Researcher: How does an antibody grip a surface where leucines and methionines lie among acidic and basic side chains? That is the problem at this site on zebrafish thioredoxin domain-containing protein 17.

The target sequence: MSKYEEVAVHGYEEFCKAVSDRKGKEIFAYFSGDKDEHGKSWCPDCVKAEPVVRAELPHLPEGTVFIYCQVGDRPYWKDSNNDFKKTLKLTGVPTLLRYGTPQKLVEEECFKADLVRMMFTED

The starting Fv: VH: QVQLVQSGAEVKKPGASVKVSCKASGYTFTDYAMHWVRQAPGQGLEWMGYIMPLLDKTNYHQNFKDRVTMTRDTSISTAYMELSRLRSDDTAVYYCARNRGAVVSDIVLDPWGQGTTVTVSS VL: DIVMSQSPSSLSASVGDRVTITCKSSQSLSNILMLMNPLAWYQQKPGKSPKLLIYWADKLQSGVPDRFSGSGSGTDFTLTISSLQPEDFATYYCQQTFPSPTFGQGTKLEIK

Predicted complex (target, then binder):
């Protein structure tokens, strides 16, 4: 049985703290536009991707951390100087990445269950 | 055993087009991106672009964007690269090469096809 | 595009020699955490396609002899062959692995 820890964070500062608290662990991070009061992201691709990503989470290696990060509202995200674009070099939402490596899936790539599963299970 | 087998050598006149095929075997074709890299005689390696077969998604280097088309046929595990409006400096060996991992944010190429020589002469 | 510059352009060496080839990028390849370097090395023998040797600057690809090693970070990277063998006569290319990837111009290694 695969066991992973899920951590939900809002914004860049909380993301950085969640990573620093889990030094030495395998971390996959999912970046999504903020959800409204009804639980729906302002990002249509994020709405499509989330159920696909969540369906593949059981494939995560044992001891893995999954960080679910809401990046901010749409005006924040559209600012090319936001912390995620400047420091993590994110180009779009949704993004699913293996933290500390160049490996990531962006936007419509996150809709493909096979790609998500392979990224979780590849060496 | 993963193999990439390319179509045979081509001789073309300036202004024509060439379409090179790359047949994959030994893995699930749609799981990995396919890249195209060329090498002019006596020169280094020049990346042209990739296709993600699962998504039918392409990314072309700006130098080729207006002349290259990359396609695939998933039923026969084959990728294609077509280069139009050929000129003499397009004479090169054209390689297909598989992305080592599933994601295109990390472009490491393994394995490579045997190469297809395209000669453009008047 | 990120320019990759290799040095030397060519060299001659004897069987058994330790050989180093360097690769320099026009801008740092480091990510903000410096956890791994997006750099690969390829070997190409005359008339053949390239073969992957090293990825992530220092990881040896499966099936590659352990006399090959890679190191470096930021802008400066090195491929080392610890004891040169006759079959190592080839041209070697570095490549940065970001989209759009770019290759060094190559280093031709000749066996004396």
């Amino acid at each position: 049985m695969s066991k992973y820890e899920e951590v939900a964070v809002h914004g860049y500062e909380e993301f950085c703290k969640a990573v620093s608290d889990r030094k030495g662990k395998e971390i996959f991070a999912y970046f999504s536009g903020d959800k409204d009061e009804h639980g729906k992201s302002w990002c249509p691709d994020c709405v499509k991707a989330e159920p696909v990503v969540r369906a593949e989470l059981p494939h995560l290696p044992e001891g893995t951390v999954f960080i679910y990060c809401q990046v901010g509202d749409r005006p924040y995200w559209k600012d090319s100087n936001n912390d995620f674009k400047k420091t993590l070099k994110l180009t779009g939402v949704p993004t699913l990445l293996r933290y500390g490596t160049p490996q990531k899936l962006v936007e419509e790539e996150c809709f493909k269950a096979d790609l998500v599963r392979m990224m979780f299970t590849e060496d | 055993q993963v193999q990439l087998v390319q179509s045979g050598a081509e001789v073309k006149k300036p202004g024509a087009s060439v379409k090179v095929s790359c047949k994959a075997s030994g893995y699930t074709f749609t799981d990995y991106a396919m890249h195209w890299v060329r090498q002019a005689p006596g020169q280094g390696l020049e990346w042209m672009g990739y296709i993600m077969p699962l998504l039918d998604k392409t990314n072309y280097h700006q130098n080729f964007k207006d002349r290259v088309t990359m396609t695939r046929d998933t039923s026969i595990s084959t990728a294609y690269m077509e280069l139009s409006r050929l000129r003499s400096d397009d004479t090169a060996v054209y390689y297909c090469a598989r992305n080592r991992g599933a994601v295109v944010s990390d472009i490491v190429l393994d394995p490579w096809g045997q190469g297809t020589t395209v000669t453009v002469s008047s | 595009d990120i320019v990759m510059s290799q040095s030397p352009s060519s060299l001659s060496a004897s069987v058994g020699d330790r050989v180093t080839i360097t690769c320099k990028s026009s801008q740092s390849l480091s990510n903000i955490l410096m956890l791994m370097n997006p750099l690969a090395w390829y070997q190409q023998k005359p008339g053949k396609s390239p073969k992957l040797l090293i990825y992530w600057a220092d990881k040896l690809q499966s099936g590659v002899p352990d006399r090959f090693s890679g190191s470096g970070s930021g802008t400066d990277f090195t491929l080392t062959i610890s004891s040169l063998q006759p079959e190592d006569f080839a041209t070697y290319y570095c490549q940065q692995t970001f989209p759009s990837p770019t290759f060094g111009q190559g280093t031709k290694l000749e066996i004396k």

Modeller: It has to cover nonpolar groups while leaving charges with water or a partner. Every structure and binding outcome here is a computer prediction, with no measurement behind it. HC and LC mark the antibody's heavy and light chains, each numbered sequentially; unprefixed residues are the target's. Each candidate is compared with the parent sequence, the best so far.

Researcher: What comes of HC alanine 102 to serine with LC leucine 35 to tyrosine?

Modeller: The alanine touches Met118 and hydrogen-bonds through its backbone to Glu122; the leucine rests on Gly100. Predicted affinity is about unchanged, so neither substitution is kept. Serine adds a hydrogen bond to Glu122 and tyrosine a backbone bond to Gly100, perhaps offset by lost CDR-H2 contacts.

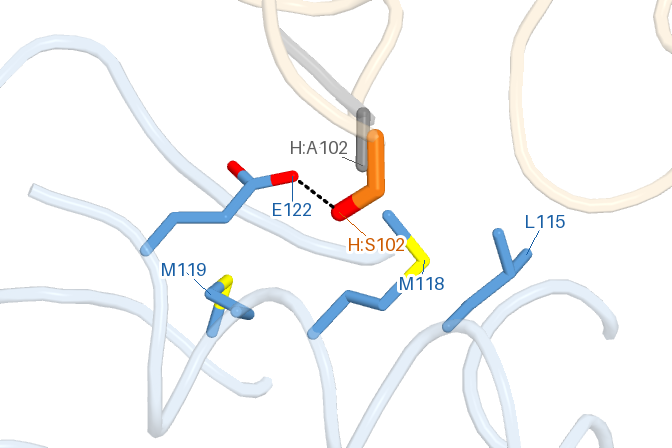
HC alanine 102 to serine near Met118 and Glu122, with the old side chain gray, the new orange and target residues blue. Each close-up shows one of several predicted models, with close polar atoms joined by dashes; a bond that most other predictions lack is treated as absent in the text.

Researcher: And HC glycine 101 to arginine, in CDR-H3?

Modeller: Glycine only grazes Glu122. Predicted affinity increases, and this becomes the parent sequence. Arginine hydrogen-bonds to Gln103 and the backbones of Glu122 and Asp123. Its reach to the target's C-terminus probably outweighs repulsion from nearby Arg98.

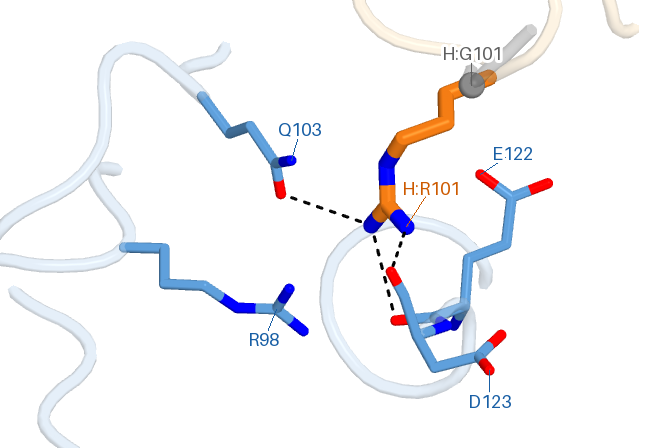
HC glycine 101 to arginine, with Arg98, Gln103, Glu122 and Asp123.

Researcher: What about HC leucine 55 to tyrosine with HC aspartate 106 to glutamine?

Modeller: The leucine lies against Glu108, Glu109 and Lys112, and the aspartate hydrogen-bonds to Gln103. This candidate is far less likely to bind, by the model. It has no reliable placement, so contacts cannot show which substitution is responsible.

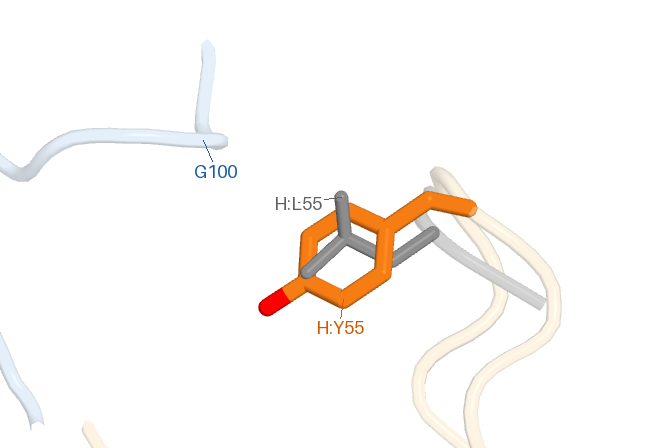
HC leucine 55 to tyrosine, with Gly100 and the old binder overlaid on the new pose.

Researcher: HC arginine 101 to lysine?

Modeller: Arginine spans Gln103, Glu122 and Asp123. The calculation has no real preference, so arginine stays. Lysine loses the hydrogen bond to Gln103 but keeps those to the terminal backbone, suggesting that the guanidinium group is dispensable.

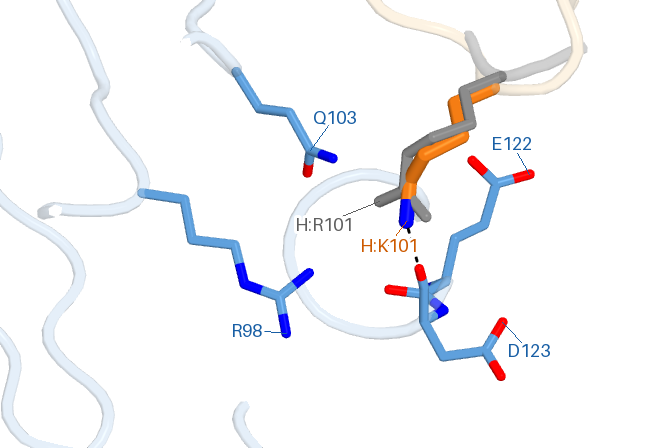
HC arginine 101 to lysine, with Arg98, Gln103, Glu122 and Asp123.

Researcher: How do HC alanine 102 to tyrosine and HC valine 103 to tyrosine fare together?

Modeller: Alanine contacts Met118 and Glu122; valine touches Gln103 and Leu105. Predicted affinity holds roughly level, and the parent sequence stands. HC Tyr102 reaches Leu105, Leu115, Met118 and Met119, while HC Tyr103 meets Pro102 and Gln103. There seems to be room for rings, though hydrogen bonds lost by HC Tyr32 and HC Arg101 may cancel any benefit.

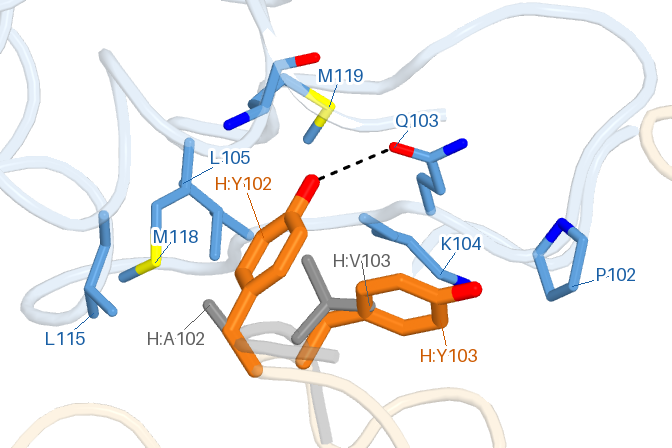
HC alanine 102 and HC valine 103 to tyrosine, with Pro102, Gln103, Leu105, Met118 and Met119.

Researcher: And HC leucine 55 to histidine?

Modeller: That CDR-H2 leucine sits against Glu108, Glu109 and Lys112. The substitution is strongly disfavored by the calculation. Histidine hydrogen-bonds to Asp114 instead, and its neighbors lose contacts with Glu109 and Lys112. Charged side chains have nonpolar stems, which leucine probably fits better than a polar ring does.

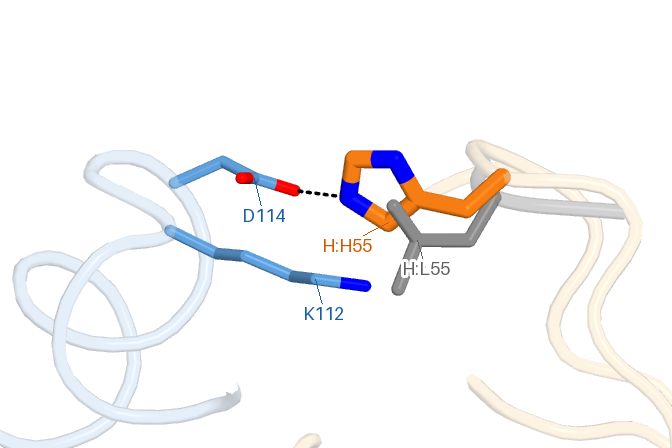
HC leucine 55 to histidine, with Lys112, Asp114 and the old binder overlaid on the new pose.

Researcher: What of HC arginine 101 to glycine with LC leucine 35 to arginine?

Modeller: The HC arginine holds Gln103 and the C-terminus, while the leucine contacts Gly100. By the model, binding is about as likely, and neither is kept. Glycine gives up the hydrogen bonds, but LC Arg35 forms a salt bridge with Glu26, as does HC Arg100 with Asp123. These gains may compensate.

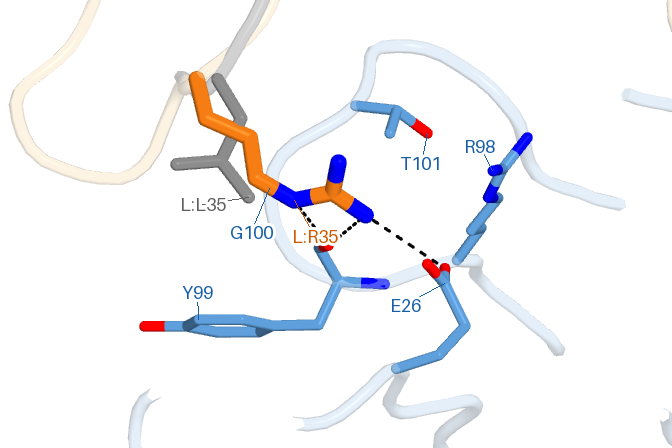
LC leucine 35 to arginine, with Glu26, Arg98, Tyr99 and Gly100.

Researcher: Take LC methionine 36 to lysine, LC proline 38 to leucine and LC serine 100 to proline.

Modeller: Only the methionine has steady contacts, with Thr101 and Pro102. Predicted affinity decreases sharply, and no dependable pose emerges. The added charge or a reshaped loop could be the cause, but the three effects cannot be separated.

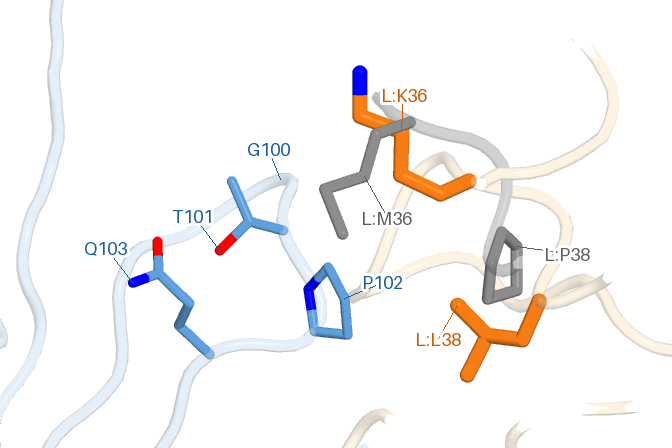
LC methionine 36 to lysine and LC proline 38 to leucine, with Gly100 through Gln103.

Researcher: HC alanine 102 to serine, HC valine 103 to threonine and HC valine 104 to threonine?

Modeller: The first contacts Met118 and Glu122, the second Gln103 and Leu105, and the third just brushes Glu109. Predicted affinity hardly moves, so none carries forward. Serine adds a bond to Glu122, HC Thr103 touches Lys104, Leu105 and Met119, and HC Thr104 stays peripheral. This stretch appears to tolerate small hydroxyl side chains.

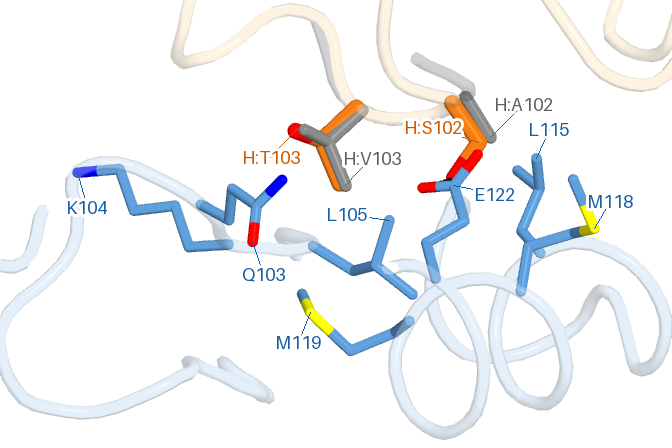
HC valine 103 to threonine and HC alanine 102 to serine, with Lys104, Leu105, Met118 and Glu122.

Researcher: What happens with HC leucine 54 to isoleucine and LC methionine 36 to glutamine?

Modeller: The leucine rests on Lys112 and Leu115, the methionine on Thr101 and Pro102. Predicted affinity increases greatly, and both enter the parent sequence. Isoleucine keeps the same partners and glutamine touches only Thr101, so the contacts do not explain the gain, and neither substitution can take sole credit.

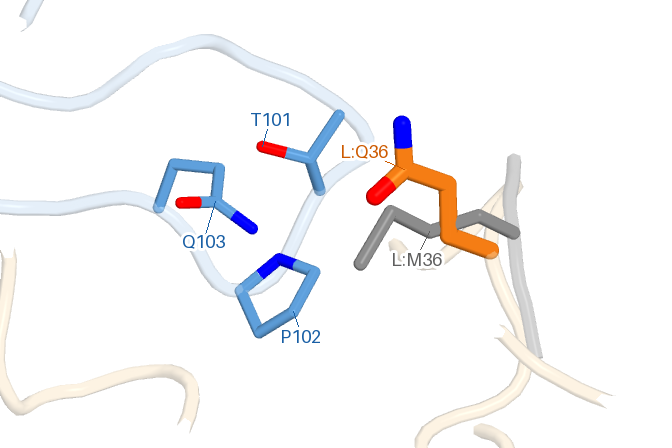
LC methionine 36 to glutamine, with Thr101, Pro102 and Gln103.

Researcher: And HC arginine 101 to leucine with HC alanine 102 to serine?

Modeller: Arginine bonds to Gln103 and the terminal backbone; alanine contacts Met118 and Glu122. The calculation rates this about equal, leaving the parent sequence in place. Leucine still lies against Gln103 and Glu122, and serine adds its bond to Glu122. Filling the space may matter more than positive charge, although serine could be masking a loss.

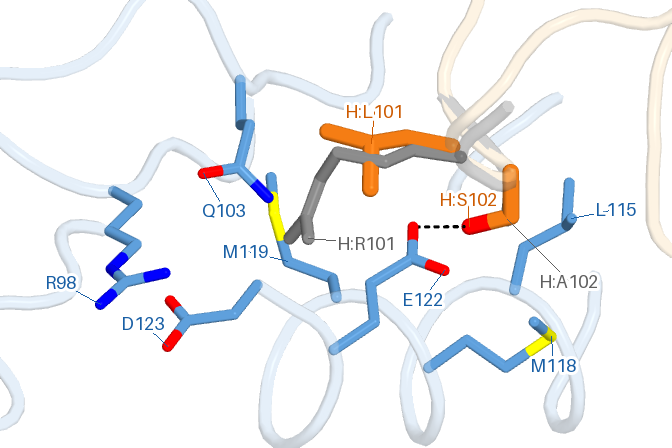
HC arginine 101 to leucine and HC alanine 102 to serine, with Gln103, Met118, Glu122 and Asp123.

Researcher: HC serine 105 to isoleucine?

Modeller: Serine hydrogen-bonds to the backbones of Pro102 and Lys104. The model makes binding much less likely and cannot place the antibody with confidence. Isoleucine has no hydroxyl and is bulkier, so it probably both removes those bonds and crowds the target's backbone.

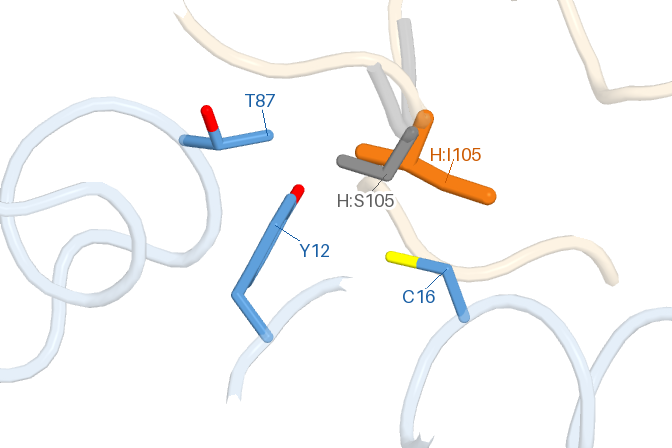
HC serine 105 to isoleucine, with Tyr12, Cys16, Thr87 and the old binder overlaid on the new pose.

Researcher: How about HC aspartate 31 to methionine, HC valine 104 to asparagine and LC leucine 35 to glutamine?

Modeller: The aspartate, in CDR-H1, touches Met118 and sits near the similarly charged Asp114. Valine skims Glu109, and leucine contacts Gly100. Predicted affinity decreases. Methionine covers Asp114, Leu115 and Met118, asparagine meets Pro102, and glutamine keeps only the backbone bond to Gly100. HC Arg101 loses its bond to Glu122, so a shifted CDR-H3 may contribute.

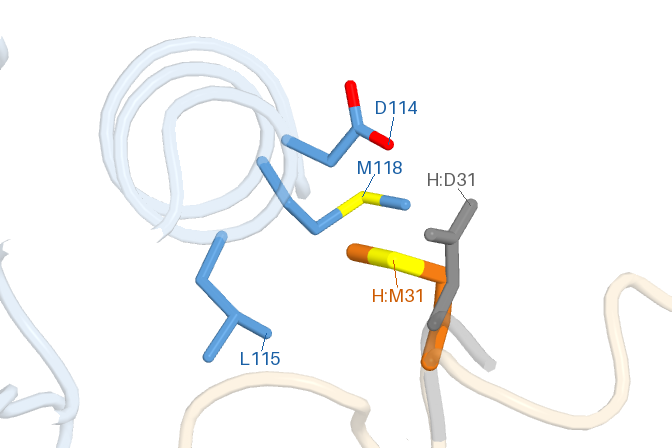
HC aspartate 31 to methionine, with Asp114, Leu115 and Met118.

Researcher: HC arginine 101 to glycine, LC methionine 34 to threonine and LC aspartate 58 to serine?

Modeller: Arginine engages Gln103, Glu122 and Asp123, methionine touches Pro102, and aspartate has no steady partner. The calculation heavily disfavors this candidate. Threonine meets Thr101 and Pro102, serine makes no lasting contact, and glycine scarcely reaches Glu122. Losing arginine without compensating salt bridges is a plausible cause, though the LC substitutions may share responsibility.

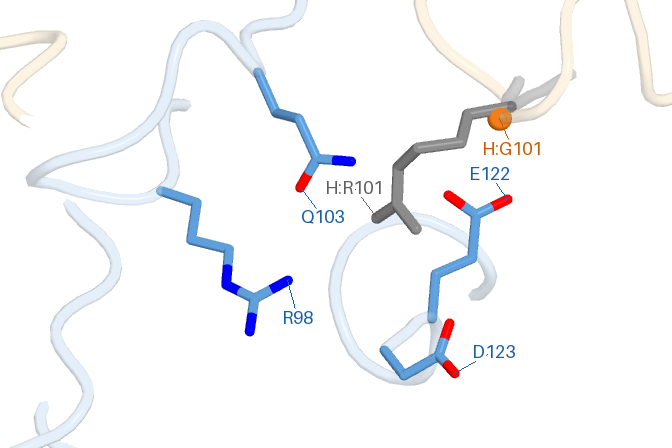
HC arginine 101 to glycine, with Arg98, Gln103, Glu122 and Asp123.

Researcher: What about HC aspartate 31 to valine, HC valine 104 to threonine and LC serine 100 to proline?

Modeller: Aspartate lies on Met118 near Asp114, valine grazes Glu109, and serine has no stable contact. Predicted affinity increases slightly, and all three are kept. HC Val31 nestles against Asp114, Leu115 and Met118, while the other two gain no partners. Relief of charge repulsion may help, but it is not isolated here, and the methionine candidate removes that charge too yet fares worse.

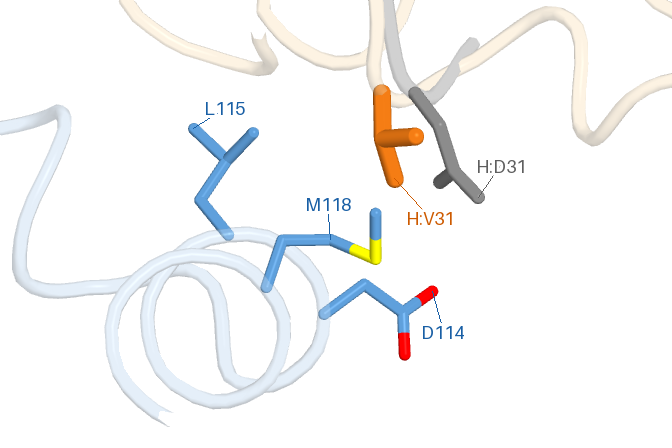
HC aspartate 31 to valine, with Asp114, Leu115 and Met118.

Researcher: Which sequence ranks highest overall?

Modeller: That last candidate, with predicted affinity far above the start. It carries HC Val31, HC Ile54, HC Arg101, HC Thr104, LC Gln36 and LC Pro100.

Its sequence: VH: QVQLVQSGAEVKKPGASVKVSCKASGYTFTVYAMHWVRQAPGQGLEWMGYIMPILDKTNYHQNFKDRVTMTRDTSISTAYMELSRLRSDDTAVYYCARNRRAVTSDIVLDPWGQGTTVTVSS VL: DIVMSQSPSSLSASVGDRVTITCKSSQSLSNILMLQNPLAWYQQKPGKSPKLLIYWADKLQSGVPDRFSGSGSGTDFTLTISSLQPEDFATYYCQQTFPPPTFGQGTKLEIK

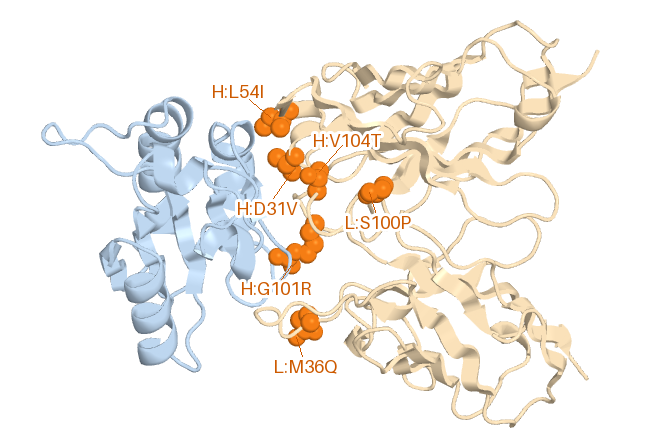
The final complex, with the target pale blue, the binder pale orange and side chains that differ from the start as orange spheres.

Researcher: So what does this target want from a binder?

Modeller: The predictions favor aliphatic side chains against its helical surface: HC Leu55 on Glu108, Glu109 and Lys112, HC Ile54 on Lys112 and Leu115, and possibly HC Val31 by Met118. Alongside, HC Lys57 pairs with Glu108 and Glu109. In CDR-H3, they favor the small hydrogen-bonding HC Ser105 against the backbone of Pro102 and Lys104, and a side chain at HC 101 long enough to reach Glu122, such as arginine or lysine. HC 102 and HC 103 are more permissive. CDR-L1 covers the loop from Tyr99 to Pro102, with LC Gln36 favored in combination with HC Ile54.

The calculations argue against rings at HC 55, nonpolar bulk at HC 105 and uncompensated glycine at HC 101. Extra contacts often leave predicted affinity unchanged when existing ones are lost in exchange.